The target was diphosphoinositol polyphosphate phosphohydrolase 1, an enzyme of the Nudix family that acts on inositol pyrophosphates. The binder was a minibinder of 65 residues. Every structure and every binding effect below was calculated; nothing was measured at the bench.

Target sequence: MMKLKSNQTRTYDGDGYKKRAACLCFRSESEEEVLLVSSSRHPDRWIVPGGGMEPEEEPSVAAVREVCEEAGVKGTLGRLVGIFENQERKHRTYVYVLIVTEVLEDWEDSVNIGRKREWFKIEDAIKVLQYHKPVQASYFETLRQGYSANNGTPVVATTYSVSAQSSMSGIR

Starting binder sequence: MKRPLTPEEDEAMMEYARELVKNYSREEAIEMLEEALEEIPNLHEQIQYEMVDELIELFDKKAAQ

Predicted structure:
Amino acid sequence: MMKLKSNQTRTYDGDGYKKRAACLCFRSESEEEVLLVSSSRHPDRWIVPGGGMEPEEEPSVAAVREVCEEAGVKGTLGRLVGIFENQERKHRTYVYVLIVTEVLEDWEDSVNIGRKREWFKIEDAIKVLQYHKPVQASYFETLRQGYSANNGTPVVATTYSVSAQSSMSGIR
Amino acid sequence: MKRPLTPEEDEAMMEYARELVKNYSREEAIEMLEEALEEIPNLHEQIQYEMVDELIELFDKKAAQ
Repeated sequence: MMKLKSNQTRTYDGDGYKKRAACLCFRSESEEEVLLVSSSRHPDRWIVPGGGMEPEEEPSVAAVREVCEEAGVKGTLGRLVGIFENQERKHRTYVYVLIVTEVLEDWEDSVNIGRKREWFKIEDAIKVLQYHKPVQASYFETLRQGYSANNGTPVVATTYSVSAQSSMSGIR
Repeated sequence: MKRPLTPEEDEAMMEYARELVKNYSREEAIEMLEEALEEIPNLHEQIQYEMVDELIELFDKKAAQ
């Protein structure tokens, strides 16, 4: 008796946007270095680990699950940074802070699709994400502005659009 | 167990993407490619995102000509 869930794990909001969750996986509580993972088709490109939420899965649970699968890390889950939309892809992503406490070897994505991981200073993470993943780059801009002024109040979702109407055509 | 595309699947999806660029709008082509990728069993989600990124790059190259 096997329960088949892997092929039917996608969930959507009422407006048809795919529900996703991700973490900014920080090396320490100082939040100065973040873990990114490689693109599998283009190993010289970097992305923020994250993926689709499963049916009835809380966004925070999905975020922790996805970073363990994709980046091979576990840690202490922190605040919700925000909810970010990619209008061209019709994705909506809950983004959390995670303070990494365990770095696993031979994690699922490394074994299955050759995924790499690397620590980046925040400025460098923004730079490597900006061209191909500008919405993901924006995860860090909202964090820096809100983090320094935040006194523990949960961050209200900030919706960013960097779709085709951006004057940055040629950026993916 | 989530997996990459086989070389045969990759070639088929890239050929499909090129045909979509010729015949459909960007929005239609994205939806159609996503539907096709969803039919591939146990395909890793990031591979699906990356294939759609390839499609978008093909549209951008076409627009630059």

In the starting model the binder's third helix did most of the work. Its E45 formed a salt bridge with target K18, E50 and E54 met target R41, D53 reached target R89 and K133, and E57 and D60 paired with target R45 and R172. Binder Y49 sat among these acids, against target R20 and H91. The first two helices added outlying contacts: D10 with target R41, R26 with target E88, and E38 with target R10. Near the start of helix 3, H44 settled on target D109 and I113. It was largely an acidic binder face on a basic target surface.

## Variant 1: D10N and E45F

Two changes were made together. Binder D10, on helix 1, held a salt bridge with target R41. Binder E45, on helix 3, held one with target K18 and an H-bond to the backbone of G52, though it also sat near the like charge of target E66.

The pair is predicted to be strongly deleterious, and the running best stayed as it was. The model did not settle on a trustworthy placement, so there were no new contacts to read. Both changes removed a negative charge that had faced a basic residue, which probably hurt; their shares can't be separated.

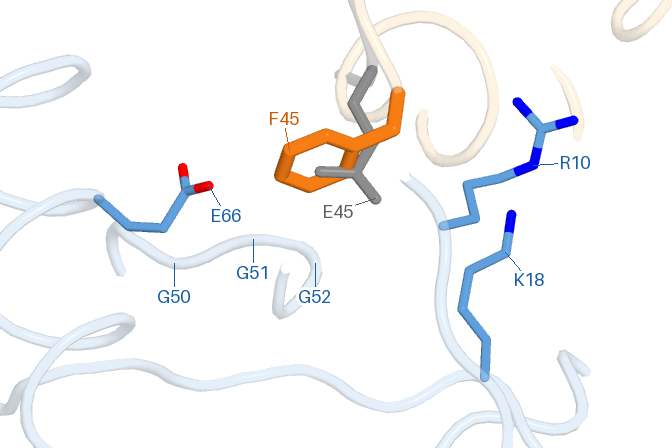
Binder E45F, with the old side chain in gray, the new one in orange and target residues including K18, G52 and E66 in blue. The close-ups each come from a single predicted structure, whose polar contacts are dashed; the text goes by what most predictions agree on, which may be fewer bonds.

## Variant 2: Q48F

Binder Q48, on helix 3, made an H-bond to target R10. The change put a phenylalanine there.

This variant is predicted to be deleterious, so Q48 was kept. F48 still lay against R10, but the H-bond was gone, and binder E38 no longer packed on the same arginine. A likely reason is that a nonpolar ring cannot replace the polar contact Q48 offered.

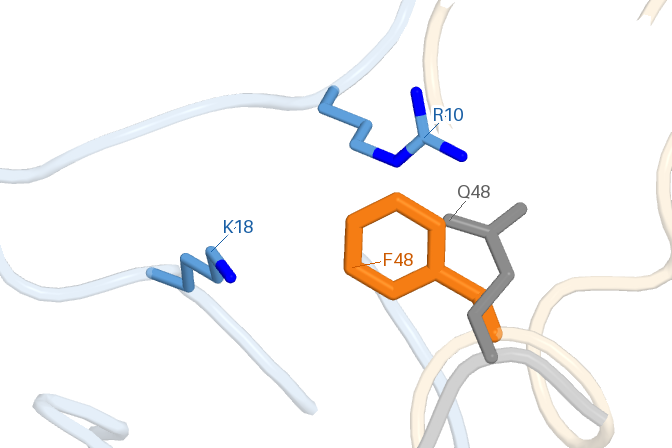
Binder Q48F beside target R10 and K18.

## Variant 3: E45L

Here E45 was changed alone, to leucine. The running best still had the glutamate, with its salt bridge to target K18, its H-bond to the backbone of G52 and its uneasy closeness to E66.

On its own, E45L is predicted to be strongly deleterious, and it was not carried forward. Once more the interface was not modelled with confidence. The simplest inference is that leucine, having no charge, left K18 without its partner, a loss that outweighed any relief from E66.

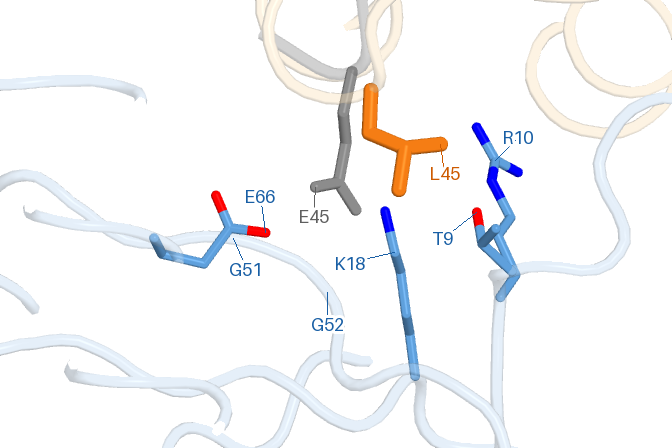
Binder E45L, with target R10, K18, G52 and E66 among the residues drawn.

## Variant 4: I47M

Binder I47, on helix 3, came only lightly near target S40. Methionine is also nonpolar, but longer and more flexible.

The change is predicted to be neutral, and the running best kept its isoleucine. M47 packed on S40 and I113, and binder I30 moved against target E88. These extra contacts brought no predicted gain, perhaps because one nonpolar side chain had simply replaced another.

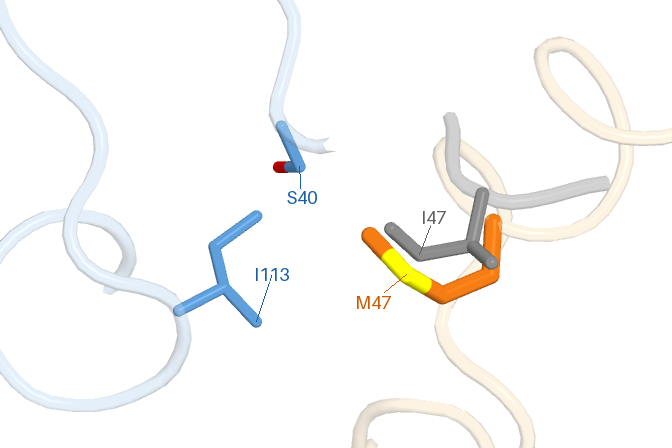
Binder I47M near target S40 and I113.

## Variant 5: E34Y and Y49W

Binder E34, on helix 2, was only in loose contact with target R89. Binder Y49, on helix 3, made H-bonds to target K18 and R20, packed on R20 and H91, and made a backbone H-bond to R89.

Together the changes are predicted to be strongly deleterious, so neither was kept. W49 packed on K18, R20 and H91 but lost all of the old H-bonds, while Y34 gained only loose contact with R89 and H91. Binder V52 also came away from R89. The larger aromatic ring probably kept the packing at the expense of polar contacts, though E34Y may share the blame.

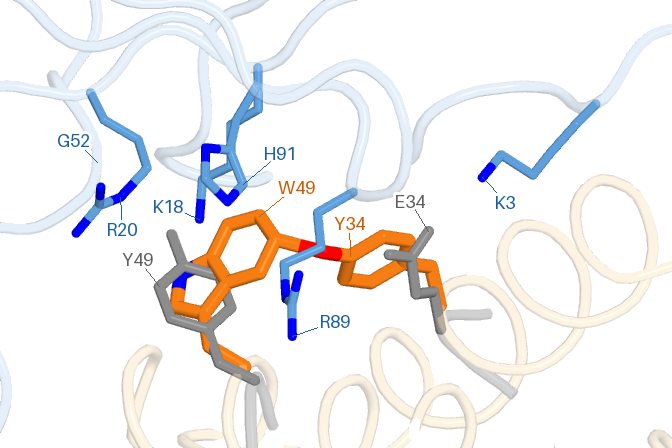
Binder Y49W and E34Y, with target K18, R20, R89 and H91 among the residues drawn.

## Variant 6: P4S and E54A

Binder P4, in the loop before helix 1, packed on target I113. Binder E54, on helix 3, packed on target R41, formed a salt bridge with it and made an H-bond to H42.

The double change is predicted to be deleterious, and the running best was unchanged. S4 hardly met I113, and A54 kept only a trace of contact with R41. Alanine has neither charge nor H-bonding groups in its side chain, so the loss at 54 is a plausible cause, but the pair doesn't isolate it from the loss at 4.

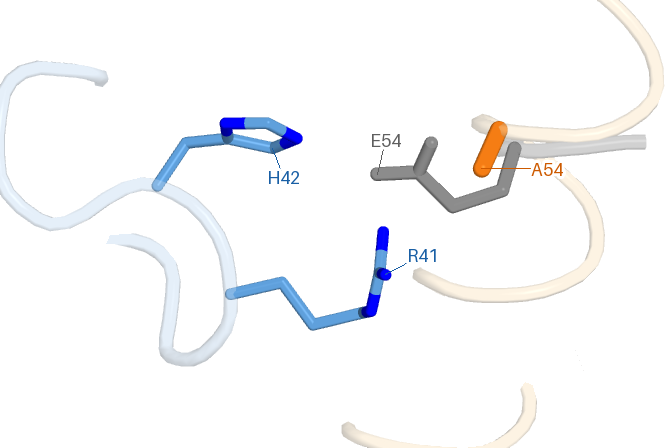
Binder E54A beside target R41 and H42.

## Variant 7: E34P and E45L

Leucine returned at position 45, again replacing the partner of target K18, this time with proline in place of E34, which lay loosely by target R89 on helix 2.

This variant is predicted to be strongly deleterious, and both glutamates stayed. No dependable placement emerged. E45L had already fared as badly alone, so it may explain much of the result; proline, which tends to disrupt helices, could have added harm that this pair cannot reveal.

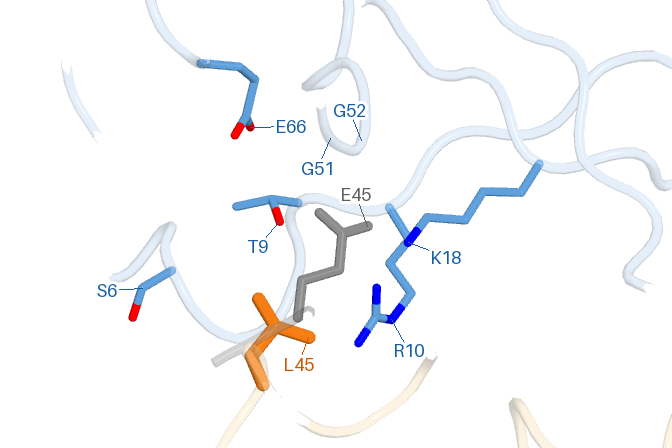
Binder E45L laid onto the earlier design's pose, with target R10, K18, G52 and E66 among the residues drawn.

## Variant 8: Q46F and I47R

Binder Q46, on helix 3, packed on target I47 and R115. Its neighbor, binder I47, was in slight contact with target S40.

The two changes are predicted to be strongly deleterious together, and were dropped. The model gave no reliable contacts for either. R47 would have brought positive charge towards a surface already rich in arginine, a possible reason, but F46 was never tested apart from it.

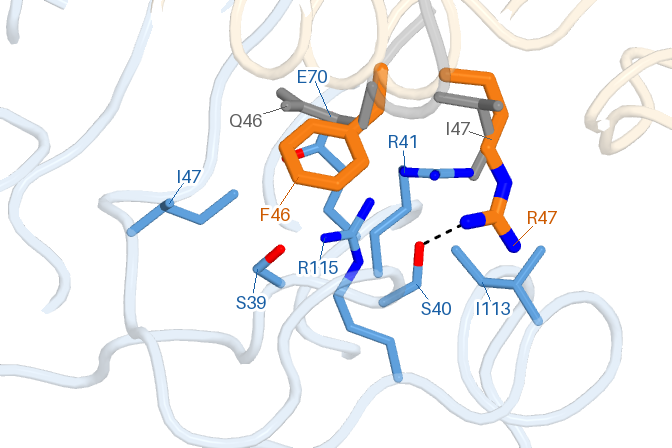
Binder Q46F and I47R, with target S40, R41, I47 and R115 among the residues drawn.

## Variant 9: E38A and E54D

Binder E38, on helix 2, packed on target R10 and formed a salt bridge with it. Binder E54 held its salt bridge with target R41 and its H-bond to H42. One change removed an acid; the other shortened one.

The pair is predicted to be beneficial, and both changes entered the running best. A38 was barely in reach of R10. D54 kept the salt bridge and the H-bond and packed on H42, while binder E34 gained a salt bridge with target R89. Keeping the negative charge at 54 probably mattered, but which change brought the gain is unknown.

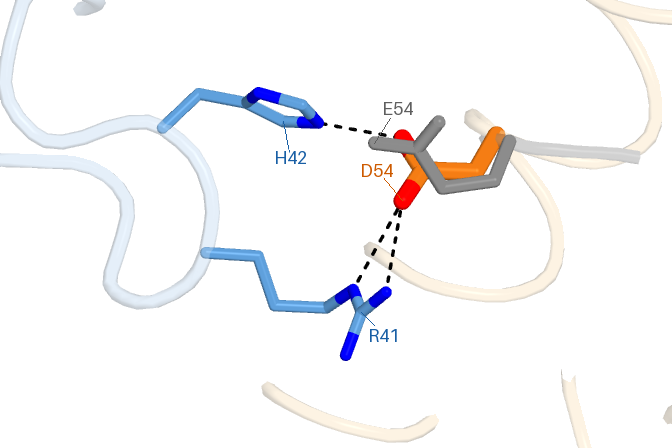
Binder E54D beside target R41 and H42.

## Variant 10: P41Y and I56Q

Binder P41, in the loop between helices 2 and 3, only grazed target N7. Binder I56, on helix 3, packed on target E88.

The double change is predicted to be strongly deleterious, leaving the running best in place. There was no confident interface to examine. Glutamine is more polar than isoleucine and may suit this packing position less well, but the contacts do not explain the result or separate the two changes.

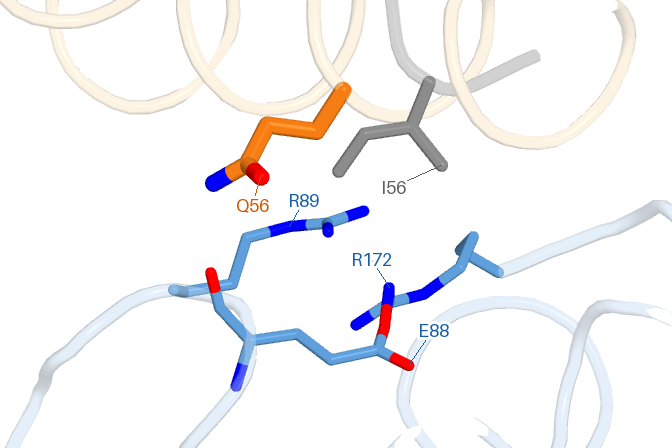
Binder I56Q near target E88, R89 and R172.

## Variant 11: Y49F and D54T

Binder Y49 still made H-bonds to target K18 and R20, packed on R20 and H91, and made its backbone H-bond to R89. Binder D54 held target R41 by a salt bridge and H42 by an H-bond and packing.

Together these changes are predicted to be strongly deleterious, and neither was adopted. F49 packed on K18 and H91 and kept the backbone H-bond, but lost the side chain's H-bonds. T54 had only faint contact with R41 and H42. Salt bridges from binder E27 to target K90 and from E34 to R89 also vanished. Lost polarity at 49 and lost charge at 54 both fit, without a way to divide them.

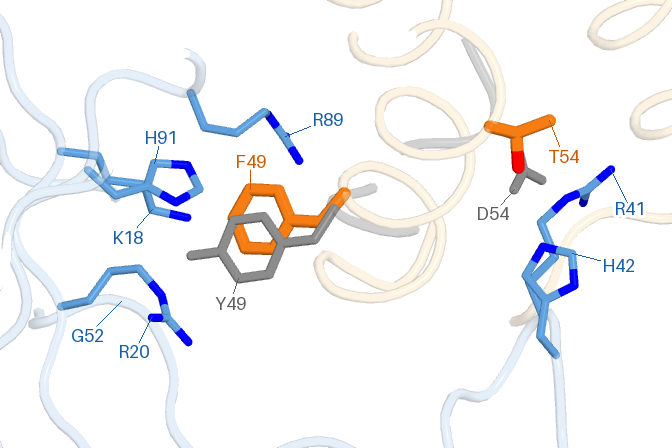
Binder Y49F and D54T, with target K18, R41, H42, R89 and H91 among the residues drawn.

## Variant 12: Q46S

Binder Q46 now packed on target R115 alone. Serine is smaller but still polar.

The change is predicted to be beneficial, and S46 joined the running best. It made H-bonds to target S40 and R115, plus a backbone H-bond to S40. Elsewhere, binder Y49 packed on R89 but lost its H-bond to K18, and E50 no longer packed on S40. The small hydroxyl side chain probably suited this polar spot.

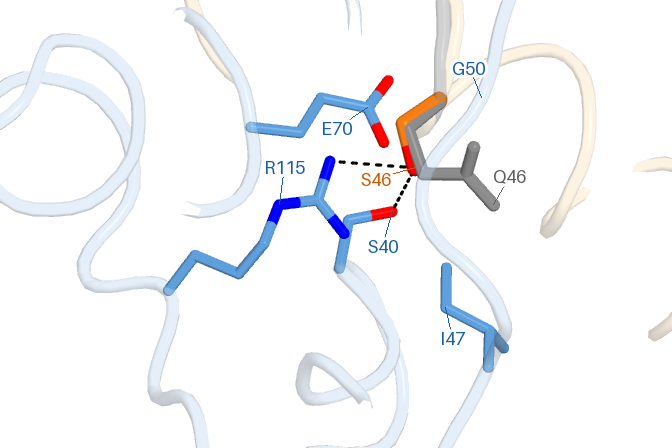
Binder Q46S, with target S40, I47 and R115 among the residues drawn.

## Variant 13: K2L

Binder K2, near the start of the chain, formed a salt bridge with target E69. Leucine removed the charge.

This change is predicted to be neutral, and K2 was retained. L2 came only loosely near target S6 and N112. The salt bridge apparently contributed little, perhaps because it lay at the flexible end of the chain.

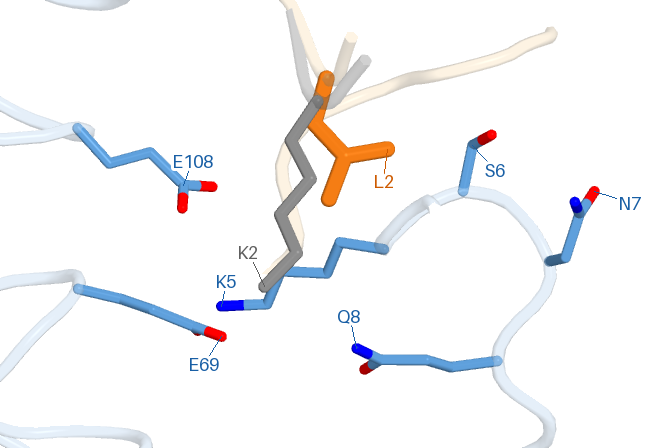
Binder K2L, with target S6, N7, E69 and E108 among the residues drawn.

## Variant 14: D54N

Binder D54 was changed alone, to an uncharged side chain of similar size. The aspartate had a salt bridge with target R41 and both an H-bond and packing with H42.

The variant is predicted to be deleterious, so D54 remained. N54 kept the H-bond to H42 but lost the salt bridge and the packing. With size nearly constant, the missing negative charge is the likely reason.

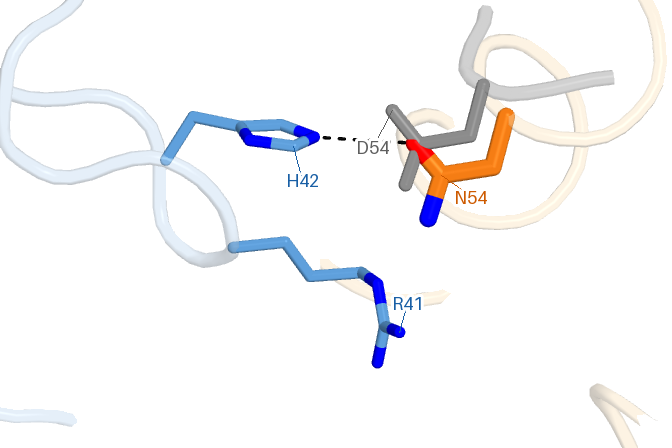
Binder D54N beside target R41 and H42.

## Variant 15: I30M and Y49D

Binder I30, on helix 2, lay loosely by target E88. Binder Y49 packed on target R89 and H91, made an H-bond to H91 and a backbone H-bond to R89.

The pair is predicted to be beneficial, and both changes were carried forward. D49 formed salt bridges with R10, K18 and R89 and kept its backbone H-bond, while M30 packed on R89. Binder A38 and I40 also gained backbone H-bonds to target S6, though S46 lost its backbone H-bond to S40. An acid among three basic residues is a plausible source of the gain, but M30 may have helped.

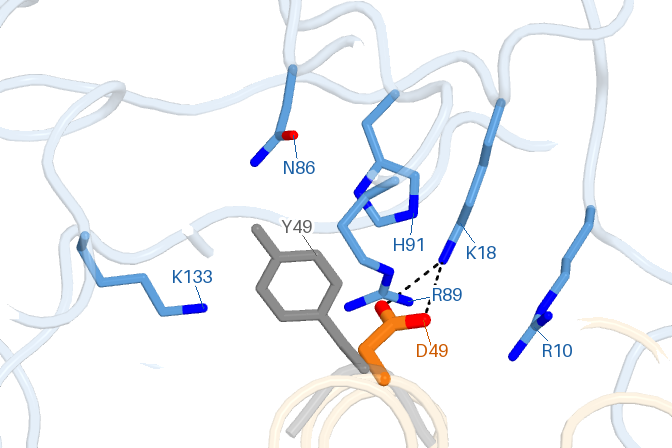
Binder Y49D, with target R10, K18, R89 and H91 among the residues drawn.

## Variant 16: R26G and Q48E

Binder R26, on helix 2, formed a salt bridge with target E88. Binder Q48 made H-bonds to target S6 and R10.

Together the changes are predicted to be deleterious, and the running best stood. G26 had only slight contact with target M168. E48 gained a salt bridge with R10 but lost the H-bond to S6, and the H-bond from S46 to S40 and the backbone H-bond from I40 to S6 disappeared. Losing the positive charge opposite E88 may have cost more than E48 returned, though the pair leaves this open.

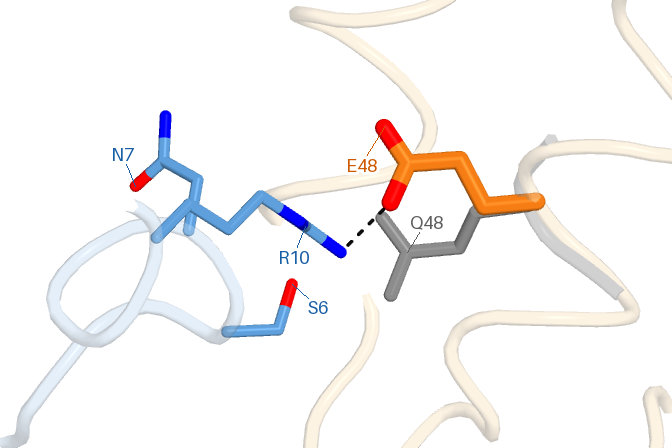
Binder Q48E near target S6, N7 and R10.

## The final design and what this target wants

The overall best was the design reached with I30M and Y49D, which also carried E38A, Q46S and E54D. It is predicted to be far better than the start.

Final binder sequence: MKRPLTPEEDEAMMEYARELVKNYSREEAMEMLEEALAEIPNLHESIQDEMVDDLIELFDKKAAQ

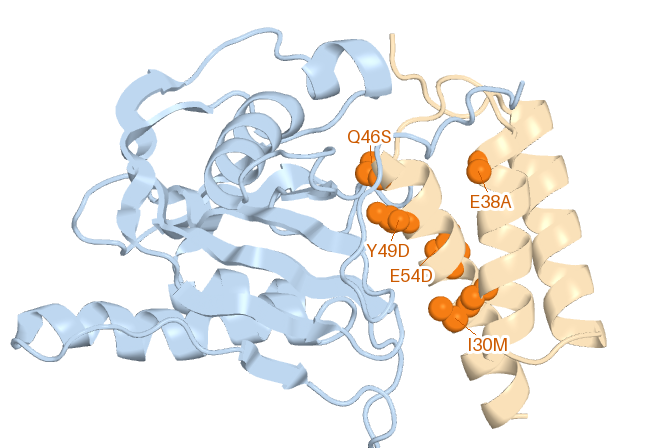
The whole final complex, with the target in pale blue, the binder in pale orange and the side chains that differ from the start as orange spheres.

The predictions favor a binder whose third helix presents acids to the target's lysines and arginines. Position 45 needs its glutamate: leucine alone was predicted to be strongly deleterious. Position 54 needs a negative charge facing R41, since asparagine alone lost ground; aspartate worked there, but its edge over glutamate was never isolated from E38A. At 49, aspartate looks best among R10, K18 and R89, while tryptophan and phenylalanine should be avoided, with the caution that each was tested alongside another change.

Position 46 favors small, polar serine, and 48 favors glutamine over phenylalanine; glutamate at 48 remains unresolved. Position 47 tolerated a swap between nonpolar side chains, and K2 seemed dispensable. Acids at 50, 53 and 57 also line the modelled interface, but were never varied. On helices 1 and 2, keeping D10 opposite R41 and R26 opposite E88 is sensible, though their losses were seen only in pairs. Above all, the predictions warn against trading a well-paired charge for a greasy or neutral side chain.